# Side-chain replacements in a minibinder against TrmO

The target is the tRNA (N6-threonylcarbamoyladenosine(37)-N6)-methyltransferase TrmO from Anaerolineaceae.

Target sequence: MTEFKPIGLIHTPNTDKSLTPIQSARSDLPGTVEVFSQYTEGLQGLEEFSHIFVFYEFHKSEKDIALLVNPYLDEKKHGLFATRFPCRPNPLGFSVVRLVTRKENILFISGADMLDGSPLLDIKPYIPEFDVFDATRTGWFKNRSVK

Starting binder sequence: GRNIKAEFLDALAGIPEAREIFAVLFRFAEQYLRNKDPDADPENMTPEQFAEFQVDFPAAVASIIAAAGPLDNPRLEALQREMRELVREVLRRR

All structures and outcomes below are computed predictions, and none has been tested experimentally.

## 1. Phe28Thr and Phe57Asn

The starting binder, the first parent sequence, has no reliable pose on the target, so Phe28 (helix 2) and loop residue Phe57 have no assignable contacts. Replacing both with smaller, polar residues is predicted to be harmful. The variant also lacks a dependable pose, leaving the cause unclear.

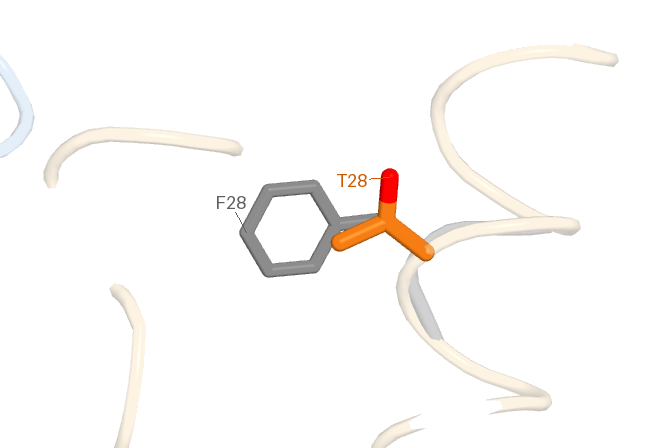
Phe28Thr, with no target residue close enough to draw; close-ups show old side chains in gray, new ones in orange and target residues in blue. Throughout, dashed lines are the polar contacts of just the one model drawn; the description keeps to bonds found in a majority of the models.

## 2. Phe28Leu and Phe57Leu

The same phenylalanines become leucine, which is hydrophobic but not aromatic. The prediction is again harmful, and no trustworthy contacts emerge to explain it.

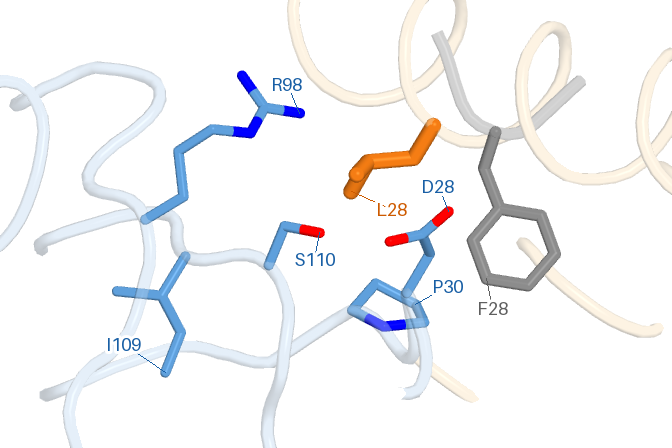
Phe28Leu, with target Asp28, Pro30, Arg98, Ile109 and Ser110.

## 3. Ala23Glu and Val24Phe

Adjacent helix 2 residues, neither with known contacts, gain a charge and an aromatic ring. Together they are predicted to be harmful. The binder's placement stays uncertain, and their effects cannot be separated.

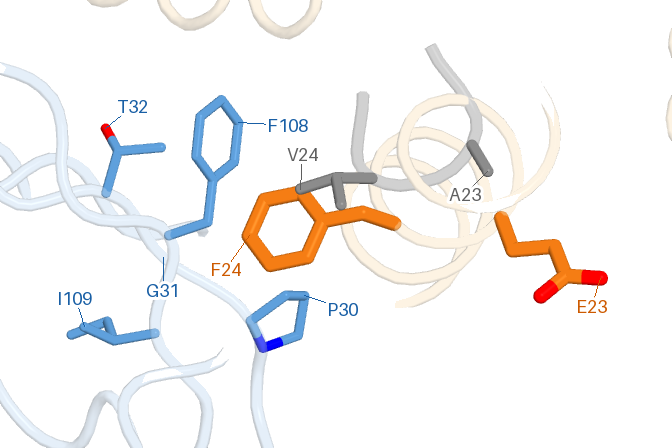
Val24Phe and Ala23Glu, with target Pro30, Gly31, Thr32, Phe108 and Ile109.

## 4. Ile21Trp

Ile21, also in helix 2 and without established partners, becomes a bulky tryptophan. This is predicted to be harmful, with no credible pose to show why.

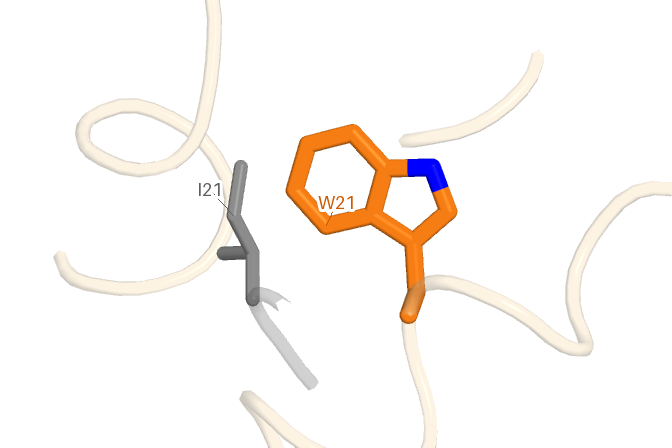
Ile21Trp, with no target residue near enough to show.

## 5. Ile21Tyr and Phe28Tyr

Tyrosine puts a hydroxyl-bearing ring at both helix 2 positions, whose contacts are undefined. The predicted effect is harmful, and the interface remains unresolved.

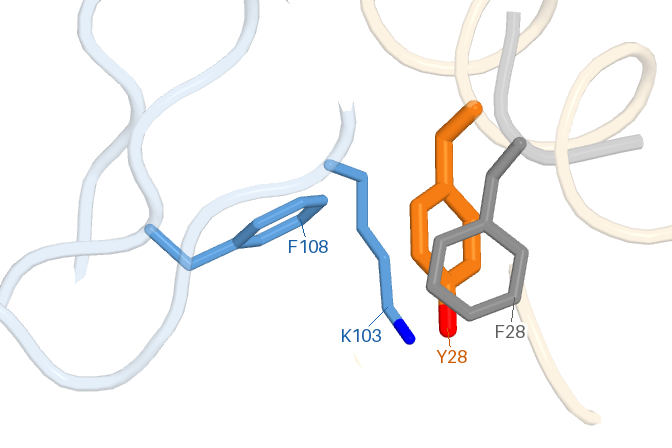
Phe28Tyr, with target Lys103 and Phe108.

## 6. Ala59Arg and Ala67Gly

In helix 4, alanines without assigned contacts become arginine and glycine. The combination is predicted to be harmful. Glycine can destabilize a helix, but without a settled pose the reason is unknown.

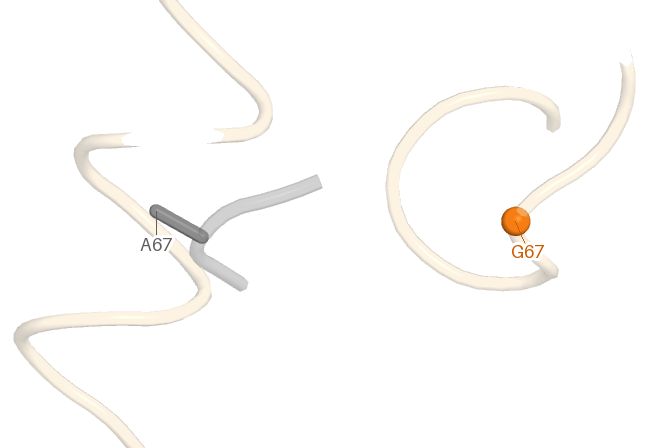
Ala67Gly, with no target residue within drawing range.

## 7. Val24Phe and Phe28Met

These replacements lie a turn apart in helix 2, where the old residues have no defined partners. They are predicted to be helpful, and the variant becomes the parent sequence.

A well-defined pose now appears. Phe24 rests on target Pro30, Gly31, Thr32 and Phe108, while Met28 meets target Thr12, Pro30 and Gly31. The ring plausibly covers the flat strand surface around the glycine, with flexible methionine fitting beside it. Phe24 yielded no such pose alongside Glu23 and Phe28 in trial 3, so its value may depend on its neighbors.

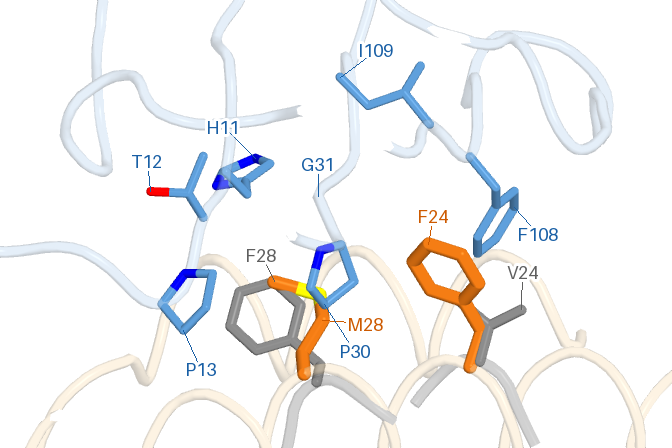
Phe28Met and Val24Phe, with target His11, Thr12, Pro13, Pro30, Gly31, Phe108 and Ile109.

## 8. Ala60Tyr

Ala60, in helix 4, sits against target His11. Tyrosine here is predicted to be very harmful. The defined pose disappears, probably because a large ring cannot fit where a methyl group already reaches the target.

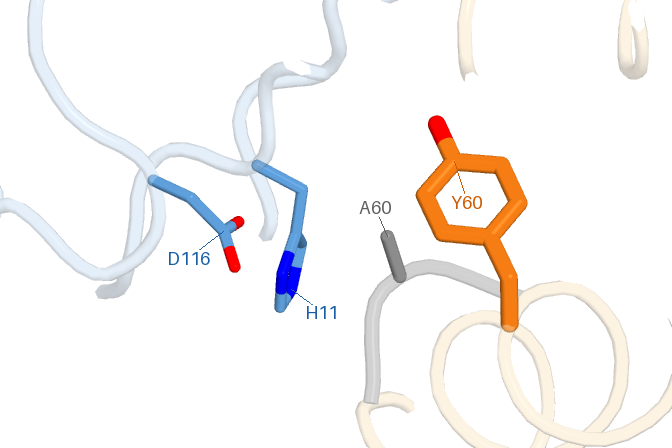
Ala60Tyr, with target His11 and Asp116.

## 9. Ala59Gly

The neighboring Ala59 only grazes target His11. Removing its methyl group is predicted to be helpful, and Gly59 is carried forward. The faint contact is unchanged and does not explain the gain, although extra backbone freedom near the start of helix 4 might contribute.

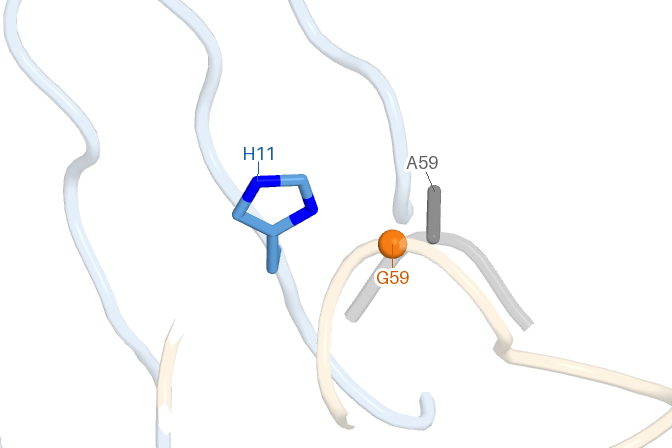
Ala59Gly, with target His11.

## 10. Met28Ala and Ser63Thr

Met28 lies against target Thr12, Pro30 and Gly31, and Ser63 in helix 4 hydrogen-bonds to target Thr32. Replacing both is predicted to be strongly harmful, and the binder loses its placement. Alanine may leave a cavity, or threonine's added methyl may crowd the hydrogen bond.

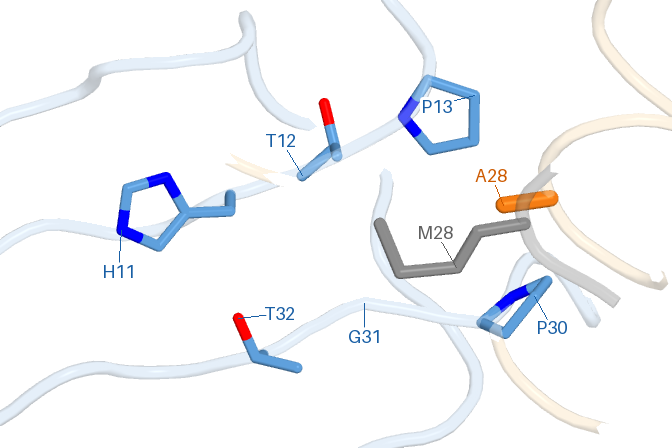
Met28Ala, with target His11, Thr12, Pro13, Pro30, Gly31 and Thr32.

## 11. Gln31Leu and Phe57Asn

Gln31 in helix 2 contacts target Pro13, Leu29 and Pro30, while Phe57 covers target Thr12, Pro13, Thr15 and Asp116. A very harmful effect is predicted for the pair. No reliable pose survives. Branched leucine may fit poorly, or asparagine may not make up for the lost ring.

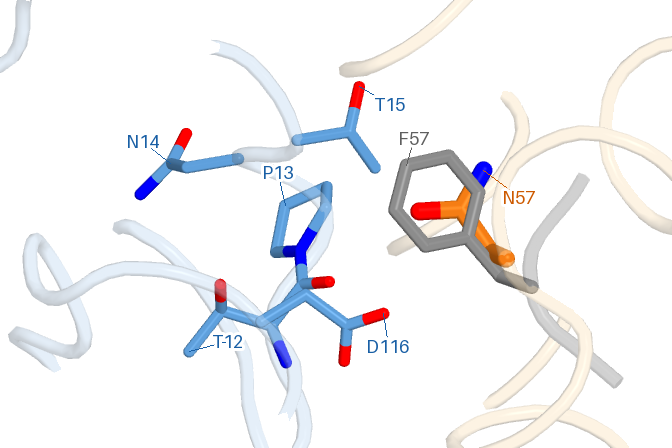
Phe57Asn, with target Thr12, Pro13, Asn14, Thr15 and Asp116.

## 12. Ile15Asp, Asp56Asn and Leu86Tyr

Ile15 (a loop), Asp56 (helix 3) and Leu86 (helix 5) make no persistent contact with the target. The set is predicted to be helpful and enters the parent sequence.

Of the new residues, only Asn56 reaches the target, brushing Asp116. Elsewhere, binder Ser63 gains packing on target Ile106, and target Thr32 packs with Phe24 while losing binder Ile64. Removing a negative charge near Asp116 may ease repulsion, but no replacement is tested alone.

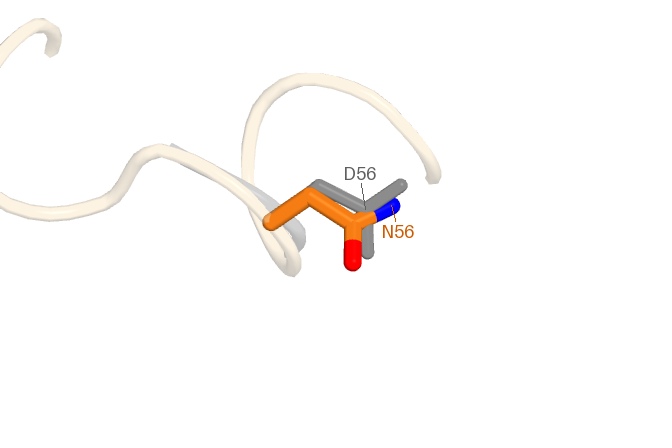
Asp56Asn, with no target residue close enough to be drawn.

## 13. Phe57Ser and Ala60Ser

Phe57 spans target Thr12, Pro13, Thr15 and Asp116, and Ala60 now only skims target His11. Serine at both positions is predicted to be helpful, and both are retained.

Ser57 hydrogen-bonds to target Asp116, and Ser60 lightly touches target His11, Thr12 and Asp116. Binder Met28 and Tyr32 gain packing on target Pro13, and Tyr32 also reaches target Thr15. A hydroxyl likely suits the carboxylate better than a ring does, and the vacated space may let helix 2 settle closer.

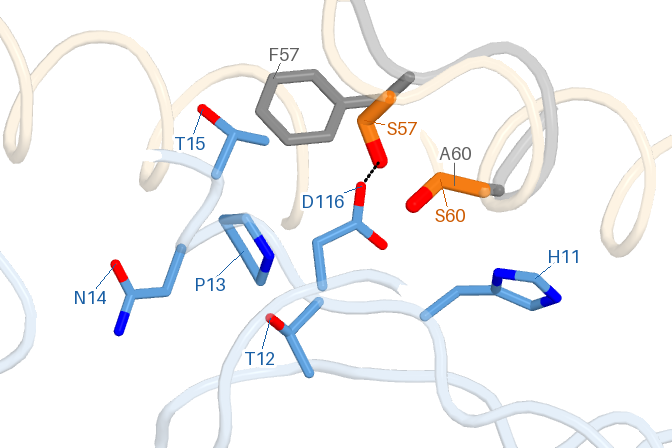
Phe57Ser and Ala60Ser, with target His11, Thr12, Pro13, Asn14, Thr15 and Asp116.

## 14. Glu17Asp and Met28Glu

Glu17 in helix 2 forms a salt bridge with target Lys103, and Met28 nestles among target His11, Thr12, Pro13, Pro30 and Gly31. This pair is predicted to be severely harmful, leaving no dependable pose. Burying a charge at position 28 is a likely cause, though the shorter Asp17 could also contribute.

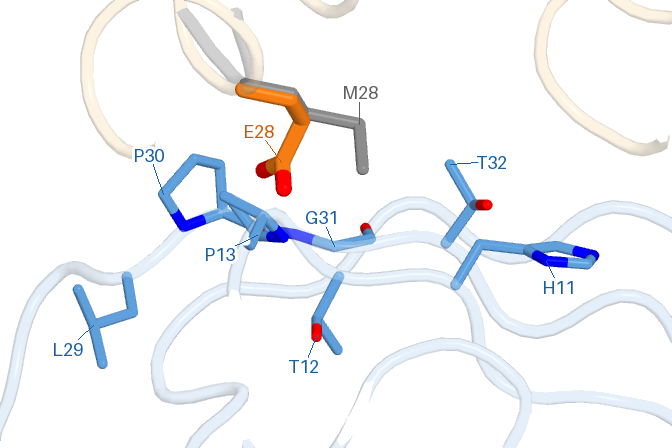
Met28Glu, with target His11, Thr12, Pro13, Leu29, Pro30, Gly31 and Thr32.

## 15. Asn35Asp, Gly59Arg and Ser60Ile

Asn35 in helix 2 hydrogen-bonds to the backbone of target Pro13. Gly59 and Ser60 just reach target His11, with Ser60 also near target Thr12 and Asp116. The prediction for these replacements is very harmful, and the pose becomes uncertain. Aspartate cannot donate a hydrogen bond to the proline's carbonyl, and the larger residues may crowd His11; any of them could be responsible.

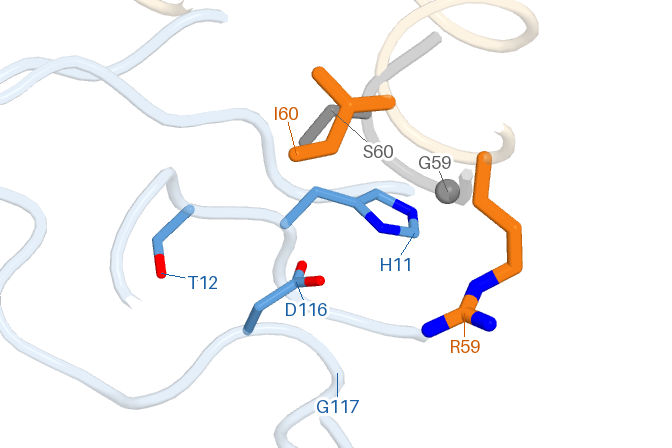
Ser60Ile and Gly59Arg, with target His11, Thr12, Asp116 and Gly117.

## 16. Ser57Asn and Ser60Asn

Ser57 hydrogen-bonds to target Asp116, while Ser60 makes glancing contact with target His11, Thr12 and Asp116. Asparagine at both sites is predicted to be highly harmful.

Asn60 packs against target His11 and hydrogen-bonds to the backbone of target Thr12. However, Asn57 only brushes target Thr12, Pro13, Thr15 and Asp116, losing the hydrogen bond, and Met28 loses target Pro13. The larger amides may prop the surfaces apart, outweighing the new contacts.

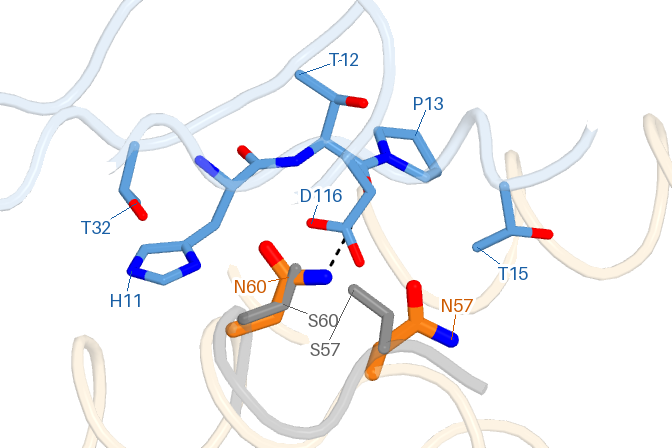
Ser60Asn and Ser57Asn, with target His11, Thr12, Pro13, Thr15, Thr32 and Asp116.

## 17. Glu17Leu

Leucine replaces the glutamate that pairs with target Lys103. The change is predicted to be harmless, with no clear gain, so the parent sequence keeps Glu17. Leu17 makes no lasting target contact. The salt bridge therefore seems dispensable, which points toward Met28Glu as the main problem in trial 14.

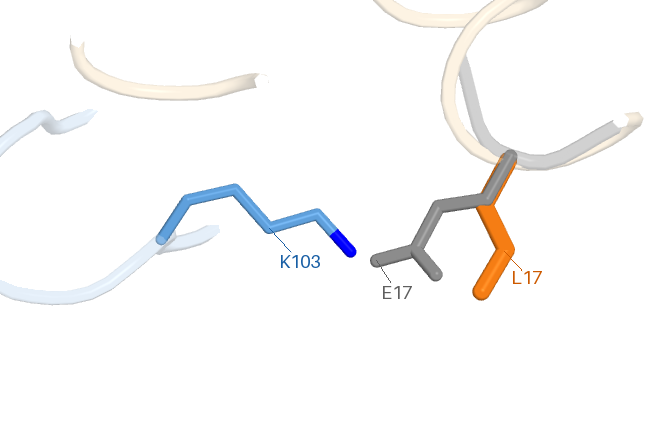
Glu17Leu, with target Lys103.

## The best design and what the target favors

The best design comes from trial 13. It carries Ile15Asp, Val24Phe, Phe28Met, Asp56Asn, Phe57Ser, Ala59Gly, Ala60Ser and Leu86Tyr, and is predicted to be far better than the start, with a well-defined interface.

Final binder sequence: GRNIKAEFLDALAGDPEAREIFAFLFRMAEQYLRNKDPDADPENMTPEQFAEFQVNSPGSVASIIAAAGPLDNPRLEALQREMREYVREVLRRR

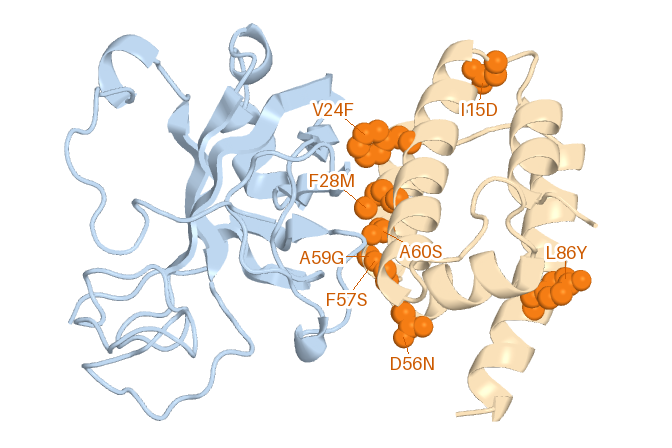
The final complex, with the target in pale blue, the binder in pale orange and side chains that differ from the start as orange spheres.

The predictions favor a hydrophobic center on helix 2: aromatic Phe24 over target Pro30, Gly31 and Phe108, and flexible Met28 between Pro30 and the target's His11–Pro13 segment. Binder Ile21, Ile64 and Ala67 extend the packing on target Phe108, and Gln31 and Tyr32 cover target Pro13.

Around this center, the models favor neutral hydrogen-bonding side chains: Ser57 to target Asp116, Ser63 to target Thr32 and Asn35 to the backbone of target Pro13. Binder Arg27 also bonds to the backbone of target Asp28, though it is never varied. The charge at binder position 17 appears optional.

Near target His11, the predictions favor small residues, with glycine at binder position 59 and serine or alanine at 60. They argue against bulk at 60, most directly, and, from combined replacements only, against asparagine at 57 and a tiny or charged side chain at 28.